# Substitutions in an antibody Fv directed at a Peptoniphilus DUF1659 protein

The target was a DUF1659 domain-containing protein from Peptoniphilus. Its site combined a largely nonpolar helical surface with neighboring strands and loops bearing several charged side chains.

Target sequence: MAVNVNDKKIMLKTVTSNTNPDGTVKKRSITVRNIDNNATNDSLYALSKGVGSLVDGSLASSSKITEEVFEEQA

Starting antibody Fv: VH: EVQLVQSGAEVKKPGSSVKVSCKASGGTLSSDFASWVRQAPGQGLEWMGVILLVYNAANYAQKFQGRVTITADESTSTAYMELSSLRSEDTAVYYCARYRRGRTGTLFIAYWGQGTLVTVSS VL: NFMLTQPHSVSESPGKTVTISCTRSSGSIDSSPVQWYQQRPGSAPTTVIYDGSNRPSGVPDRFSGSIDSSSNSASLTISGLKTEDEADYYCQSLEEENLYLVFGGGTKLTVL

Predicted complex (target, then binder):
């Protein structure tokens, strides 16, 4: 049985953190979903820094998420 | 000082498309982001989408998903917004907005275009 | 997923101080930066406050912004009110999960 990748999507997950006045850390996860499949890792990291600046948060992590949809070859 | 100059007013028929341009000049932009915002007559500001210029990646407001395409040409410092399947409700002034980094490191809309009136009439 | 609610209109006399509120309906006002825009009749918007309380270059210091976490709101305060301040004012924040910009409904400021 052979399996092909039918569809591939690249998403960028950016986690930001901020320290609340009471000293606790608030984190939030932000996903950009319409990313060119040709995007480089350096470009995606730079985009995460930009996203951090939009939400006024400190960049905690930058992750590429690749979704590959499998289908069975006939 | 950076200035955003948009293309001129347009009159369109329902069912057609419009493409508005927004060229940055008069300075250096360091931001990777541009937003498009529209304002129907007598109404408030309505966000349409944002483009991440370096990656040609765009997030659209759900209302416009499937009808709007936002693109950019970095070599000319120009952003574009194309809206298809026009209806009379799309009559509005369309603004481009560009971001800059503030002293706190936060990106904010620092520059607004003059607006482009698009009239959709039957 | 949230709304920003502003009063429809406010008015005040020249030289006085006015405060325009912007209340977030769900989630915390502190979750994302709040911006304020001024739009004079017939003109494009201009940014008067970013990130809650910061003024872009060229904006007079009589414009100030603040965040009140307990009421889940942002405020724009204009002191020494001038007739040229007569405009529509919009607050804006960001729906953080999806990077959607959210505008308040706008407040018409009349200077009498």
């Amino acid at each position: 049985m052979a399996v092909n990748v039918n569809d591939k999507k690249i998403m960028l997950k950016t986690v930001t953190s901020n320290t609340n006045p009471d000293g606790t850390v608030k984190k939030r996860s932000i996903t950009v979903r319409n990313i060119d499949n040709n995007a480089t890792n350096d470009s995606l990291y730079a985009l995460s820094k930009g996203v951090g600046s939009l939400v006024d948060g400190s960049l905690a992590s930058s992750s590429k998420i690749t979704e590959e949809v499998f289908e069975e070859q006939a | 000082e950076v200035q955003l100059v948009q293309s001129g007013a347009e009159v369109k028929k329902p069912g057609s498309s419009v493409k508005v341009s927004c060229k940055a000049s008069g300075g250096t932009l360091s931001s990777d982001f541009a937003s498009w915002v529209r304002q129907a007559p007598g109404q408030g500001l309505e966000w349409m989408g944002v483009i991440l210029l370096v990656y040609n990646a765009a997030n659209y407001a759900q209302k416009f998903q499937g009808r709007v395409t936002i693109t950019a040409d970095e070599s000319t410092s120009t952003a574009y917004m194309e809206l298809s399947s026009l209806r009379s409700e799309d009559t509005a002034v369309y603004y481009c907005a560009r971001y800059r980094r503030g002293r706190t490191g936060t990106l904010f809309i620092a520059y607004w275009g003059q607006g482009t009136l698009v009239t959709v009439s039957s | 997923n949230f709304m920003l609610t502003q009063p429809h209109s406010v008015s005040e006399s020249p030289g006085k101080t006015v405060t325009i509120s912007c209340t977030r309906s769900s989630g915390s006002i502190d979750s994302s930066p709040v911006q304020w825009y001024q739009q004079r009749p017939g003109s494009a918007p201009t940014t008067v406050i970013y990130d809650g309380s910061n003024r872009p270059s060229g904006v007079p210091d009589r414009f100030s912004g603040s965040i009140d976490s307990s009421s889940n709101s942002a405020s724009l305060t204009i002191s020494g009110l001038k007739t040229e301040d007569e405009a529509d004012y919009y607050c804006q924040s960001l729906e953080e999960e999806n990077l959607y910009l959210v505008f308040g409904g706008g407040t018409k400021l009349t200077v009498l």

Binder residues are labeled heavy or light and numbered sequentially along each chain. All structures and binding changes described here were computational predictions, not experimental observations.

## Heavy Tyr55Glu

Heavy Tyr55, in CDR-H2, rested against target Ser43. Substituting glutamate tightened the predicted hold relative to the starting design, and the change was carried forward. Glu55 kept the packing and added a hydrogen bond to Ser43, probably because its carboxylate suited the serine hydroxyl. Elsewhere, heavy Asn59 bonded to the backbone of target Arg33, and light Leu94 and Leu99 gained nonpolar contacts.

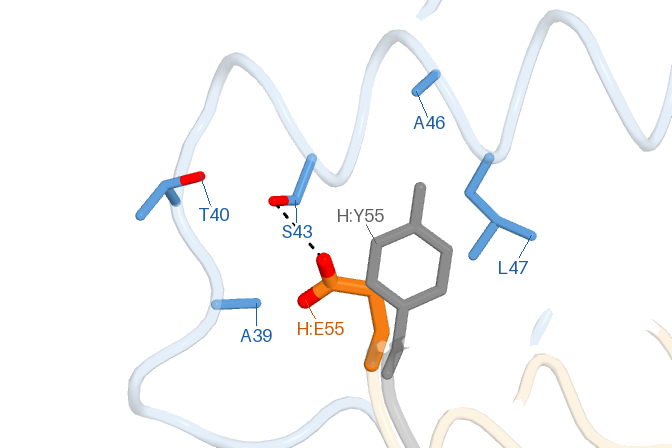
Heavy Tyr55Glu is shown with the old side chain gray, the new one orange, and target Ser43, Ala46 and Leu47 blue. These views use one predicted model apiece and draw its polar contacts as dashes; the text goes by what most predictions agree on, which may be fewer bonds.

## Heavy Gly105Ser/light Glu97Leu

Heavy Gly105, in CDR-H3, grazed target Ser53, while light Glu97, in CDR-L3, paired backbone to backbone with target Thr31. Relative to the best design so far, this candidate had a weaker predicted interaction. Ser105 gained a backbone hydrogen bond to Ser53, but Leu97 lost the Thr31 pairing. That loss may have outweighed the gain, although neither substitution was tested alone.

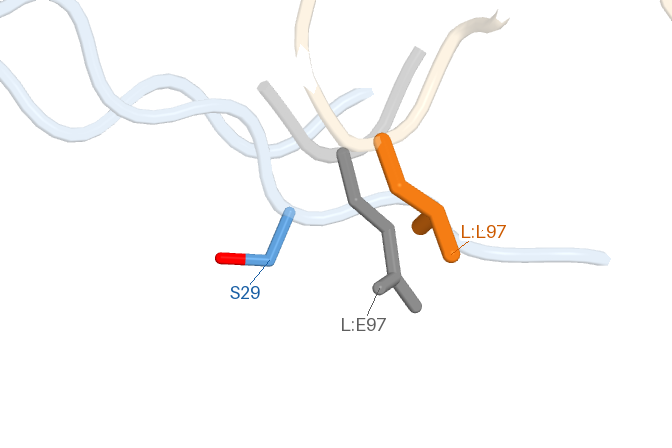
Light Glu97Leu is shown beside target Ser29.

## Heavy Asn56Gln/Ala58Asp

In CDR-H2, heavy Asn56 lightly touched target Asn34, and heavy Ala58 made a backbone hydrogen bond to it. For predicted binding, replacing both was detrimental. Neither new residue held a steady contact, and the bond from heavy Glu55 to target Ser43 disappeared, suggesting that the loop had shifted.

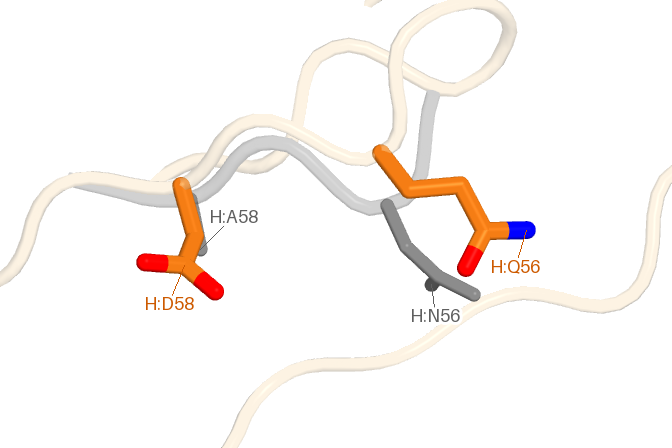
Heavy Asn56Gln/Ala58Asp is shown with the old binder overlaid on the new pose and no target residue close enough to draw.

## Heavy Phe33Gly

Heavy Phe33, in CDR-H1, lay against target Gly50 and Leu54. Reducing it to glycine was computed to be unfavorable. Gly33 made no stable contact, and new packing by heavy Leu52 and Ala57 apparently could not replace the ring's coverage of the helix.

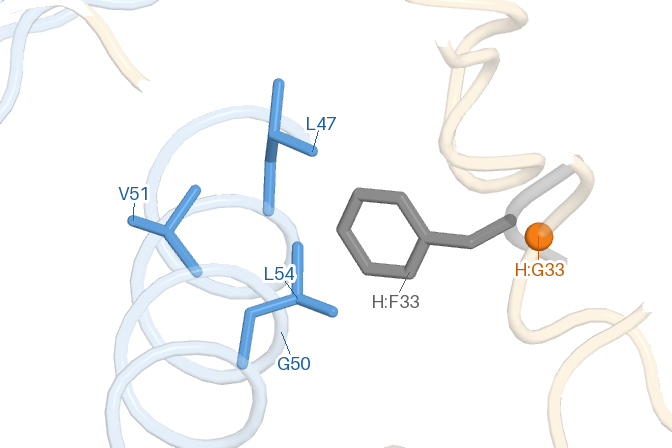
Heavy Phe33Gly is shown with target Leu47, Gly50, Val51 and Leu54.

## Heavy Phe33Trp/light Glu96Phe

Heavy Phe33 covered target Gly50 and Leu54, while light Glu96, in CDR-L3, packed against target Arg28 and formed a salt bridge with it. The prediction for this pair was better binding, and both substitutions were carried forward.

Trp33 spanned target Leu47, Gly50, Val51 and Leu54 and hydrogen-bonded to the Gly50 backbone. A helical glycine leaves room for a broad ring and exposes backbone to the indole NH. Phe96 gave up the salt bridge but packed against target Arg28 and Val55. Broader nonpolar contact plausibly outweighed hydrogen bonds lost elsewhere, but the gain could not be assigned to either substitution.

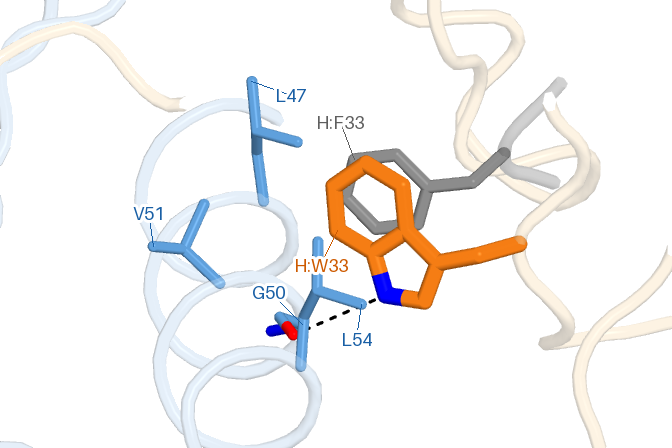
Heavy Phe33Trp is shown with target Leu47, Gly50, Val51 and Leu54.

## Heavy Leu107Tyr/light Phe96Met

Heavy Leu107, in CDR-H3, contacted target Ser53 and Leu54, and light Phe96 contacted target Arg28 and Val55. According to the prediction, this candidate held the target less well. Both replacements kept those partners, but heavy Trp33 and Arg101 lost hydrogen bonds to the helix, and light Asp51 approached the like-charged target Asp56. The altered shapes may have disturbed the surrounding fit.

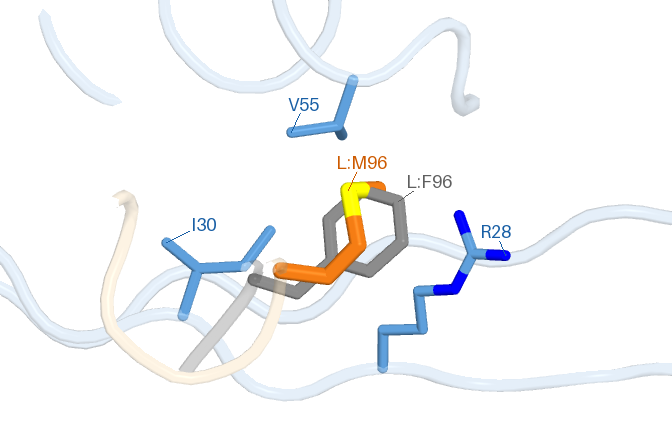
Light Phe96Met is shown with target Arg28, Ile30 and Val55.

## Light Glu97Asp

Light Glu97 shared a backbone hydrogen bond with target Thr31. Shortening it to aspartate loosened the modelled hold. Both the bond and the charge remained, so the contacts did not explain the decline.

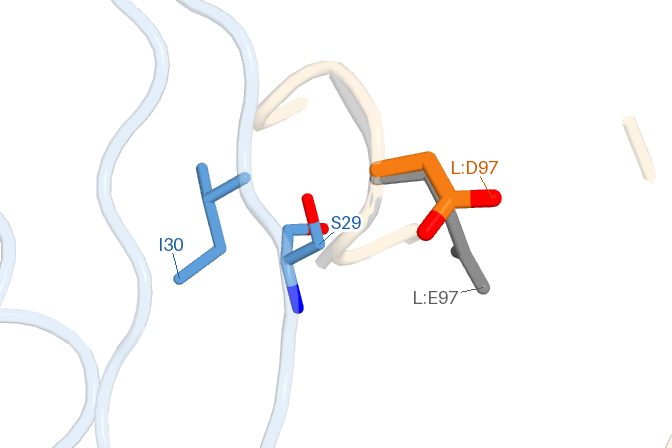
Light Glu97Asp is shown with target Ser29 and Ile30.

## Light Leu94Val

Light Leu94, in CDR-L3, sat against target Val55. Compared with the best design so far, valine made the predicted interaction much weaker. It scarcely reached Val55, and light Asp51 again lay near target Asp56. The length of leucine was probably needed to close this nonpolar contact.

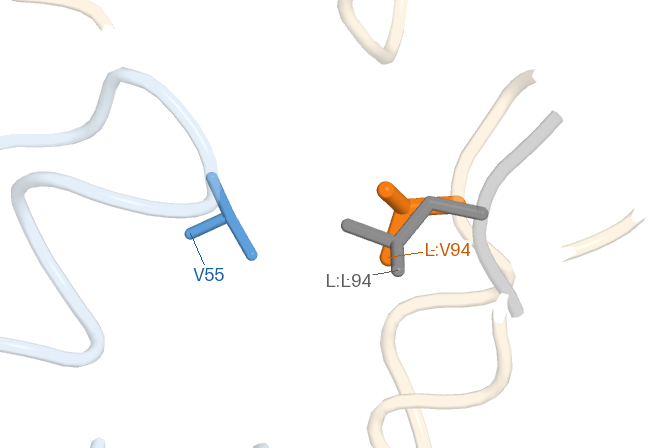
Light Leu94Val is shown beside target Val55.

## Heavy Thr106Arg

Heavy Thr106, in CDR-H3, made only marginal contact with target Asp56. In terms of predicted binding, arginine was strongly detrimental. It formed a salt bridge with Asp56, but heavy Trp33 lost its bond to target Gly50. The charge pair may have repaid too little of the cost of accommodating a long, flexible side chain.

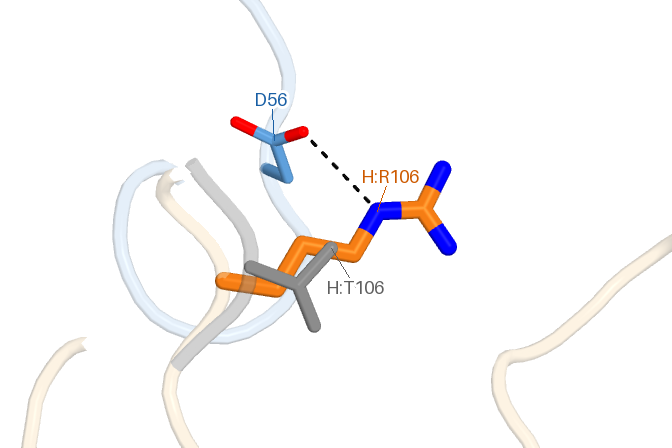
Heavy Thr106Arg is shown beside target Asp56.

## Heavy Asn59His

Heavy Asn59, in CDR-H2, leaned on target Val32. Histidine was predicted to be unfavorable. It retained that packing, leaving no evident cause in the contacts.

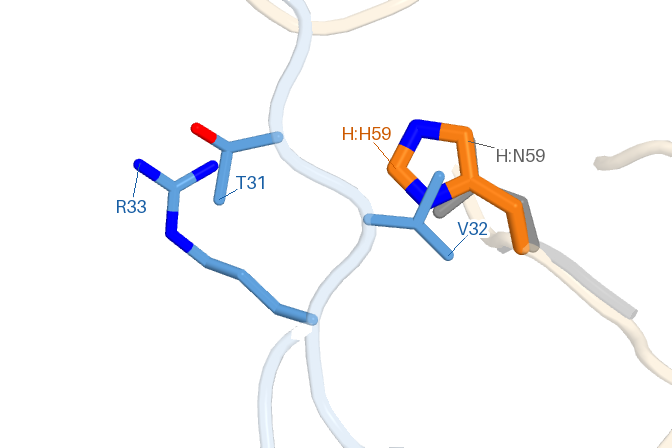
Heavy Asn59His is shown with target Thr31, Val32 and Arg33.

## Heavy Glu55Met/Gly105Met

Heavy Glu55 hydrogen-bonded to target Ser43 and touched target Ala46, while heavy Gly105 skimmed target Asp56. The expected result of introducing both methionines was worse binding. Met55 packed against Ser43 and Ala46 without the hydrogen bond, and Met105 added no firm contact. The missing bond was a plausible cause, though not an isolated one.

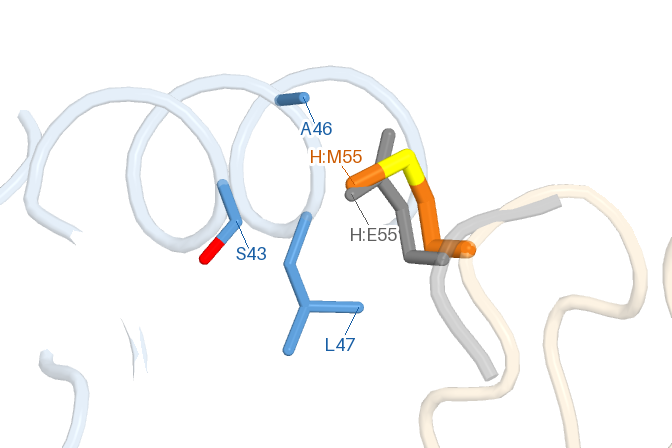
Heavy Glu55Met is shown with target Ser43, Ala46 and Leu47.

## Light Phe96Ser

Light Phe96 rested on target Arg28 and Val55. In the prediction, serine left the binder far worse at holding the target. It only brushed target Arg28, Ser29 and Ile30, suggesting that a small polar group could not fill the space occupied by the ring.

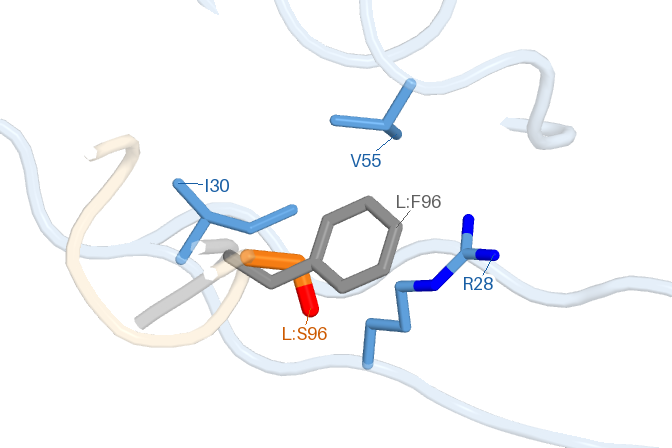
Light Phe96Ser is shown with target Arg28, Ile30 and Val55.

## Heavy Glu55Leu/Asn59Pro

Heavy Glu55 bonded to target Ser43 and touched target Ala46, and heavy Asn59 contacted target Val32. This pair of substitutions left the computed hold much looser. Leu55 packed against target Ala46 and Leu47 but could not bond to Ser43. Pro59 kept the Val32 contact, though it may have strained the backbone. A new salt bridge between heavy Arg101 and target Asp56 did not compensate.

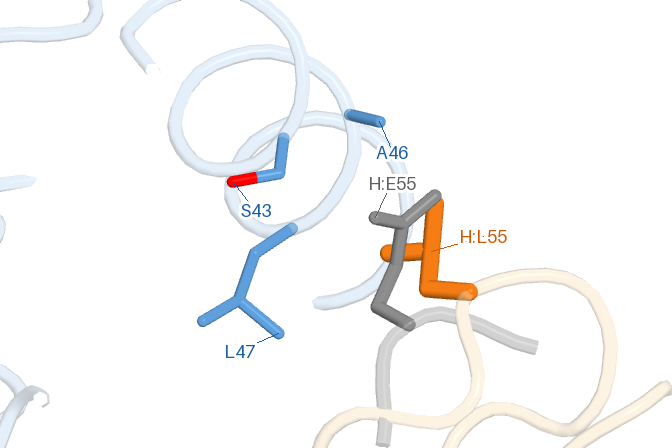
Heavy Glu55Leu is shown with target Ser43, Ala46 and Leu47.

## Light Glu97Arg

Light Glu97 engaged target Thr31 through its backbone. Against the best design so far, reversing its charge weakened the predicted interaction. The pairing survived, but light Asn98 lost a hydrogen bond to target Arg33, possibly through repulsion between the arginines. Charge could not be the whole explanation at this position, since aspartate had also fared worse.

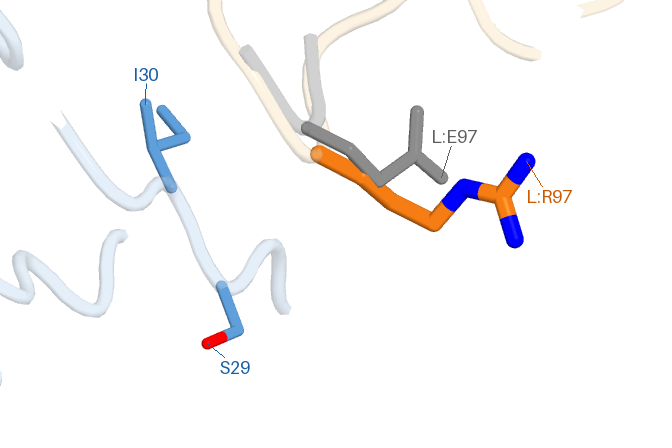
Light Glu97Arg is shown with target Ser29 and Ile30.

## Heavy Trp33His

Heavy Trp33 covered target Leu47, Gly50, Val51 and Leu54 and bonded to the Gly50 backbone. For modelled binding, histidine was severely detrimental. The candidate could not be placed reliably on the target, so no new contacts could be assigned. The smaller, more polar ring presumably covered the helix poorly.

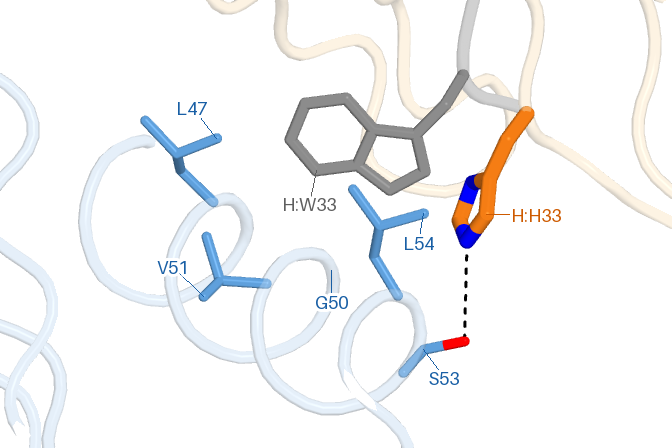
Heavy Trp33His is shown with target Leu47, Gly50, Val51 and Leu54.

## Heavy Ala57Leu

Heavy Ala57, in CDR-H2, touched target Leu47. Leucine was predicted to be favorable and was carried forward. It kept that contact and extended to target Ala39 and Ser43, probably filling space that the alanine methyl group could not reach.

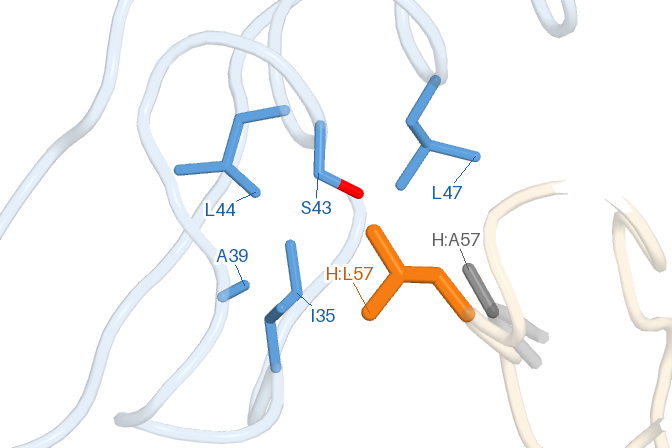
Heavy Ala57Leu is shown with target Ile35, Ala39, Ser43, Leu44 and Leu47.

## Light Glu97Phe

Light Glu97 still paired with the backbone of target Thr31. The expected result of phenylalanine was essentially unchanged binding, and glutamate was retained. Phe97 preserved the pairing, consistent with a main-chain contact that did not require an acidic side chain.

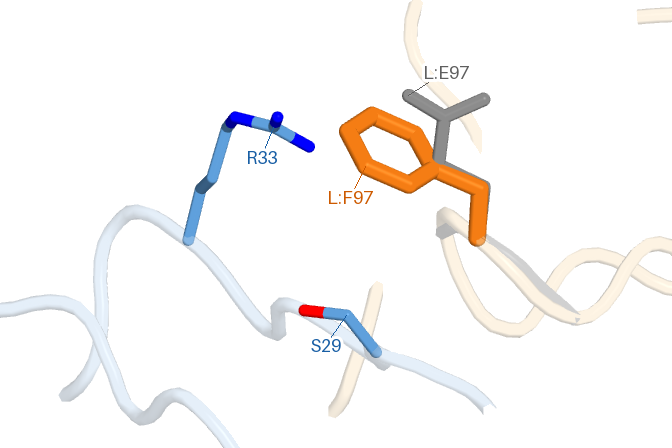
Light Glu97Phe is shown with target Ser29 and Arg33.

## Heavy Glu55Gln

Heavy Glu55 hydrogen-bonded to target Ser43 and packed against it and target Ala46. According to the prediction, glutamine made the binder much worse at holding the target. The packing persisted, but the Ser43 bond was lost, as was the bond from heavy Trp33 to target Gly50. Because glutamine and glutamate are similar in size, this pointed to a specific role for the carboxylate.

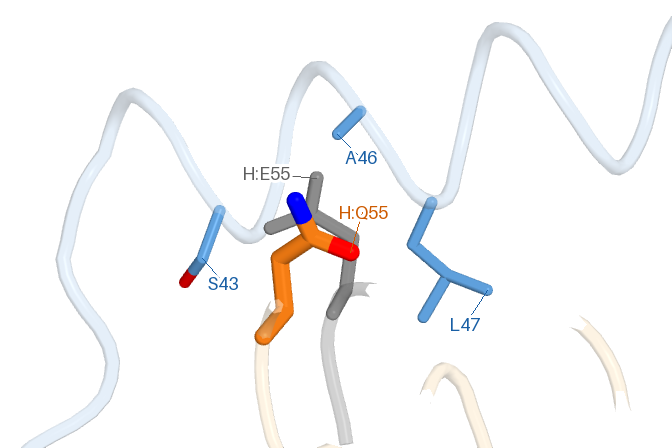
Heavy Glu55Gln is shown with target Ser43, Ala46 and Leu47.

## Heavy Phe33Trp/Tyr55Glu/Ala57Leu with light Glu96Phe

The best design overall combined these substitutions and was predicted to bind far better than the starting design, with a confidently modelled interface.

Final sequence: VH: EVQLVQSGAEVKKPGSSVKVSCKASGGTLSSDWASWVRQAPGQGLEWMGVILLVENLANYAQKFQGRVTITADESTSTAYMELSSLRSEDTAVYYCARYRRGRTGTLFIAYWGQGTLVTVSS VL: NFMLTQPHSVSESPGKTVTISCTRSSGSIDSSPVQWYQQRPGSAPTTVIYDGSNRPSGVPDRFSGSIDSSSNSASLTISGLKTEDEADYYCQSLEFENLYLVFGGGTKLTVL

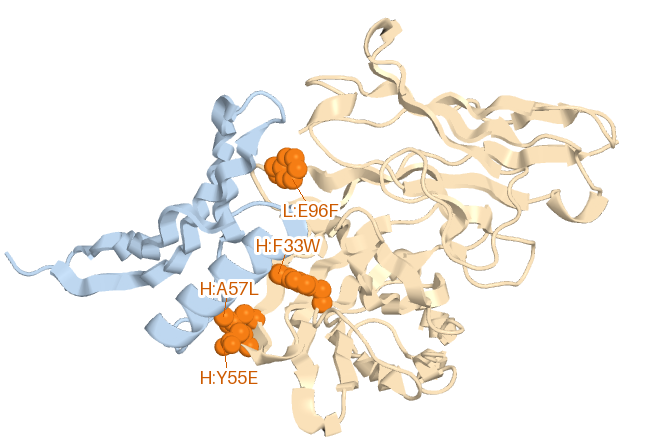
The whole complex is shown with the target pale blue, the binder pale orange, and side chains that differ from the start as orange spheres.

Along the target helix, the predictions favored a large aromatic at heavy 33, preferably tryptophan over target Gly50 and Leu54. They also favored glutamate at heavy 55 to accept a hydrogen bond from target Ser43, and leucine at heavy 57 to span target Ala39 and Leu47. On the light chain, they favored Leu94 against target Val55 and Phe96 against target Arg28 and Ile30. Light 97 paired with the backbone of target Thr31 and accepted glutamate or phenylalanine, whereas aspartate and arginine fared worse.

The predictions disfavored shrinking the nonpolar anchors, removing the heavy 55 carboxylate, and placing histidine at heavy 59. New salt bridges to target Asp56 appeared only in poorer candidates, so close nonpolar packing with well-placed hydrogen bonds was the better guide to predicted binding.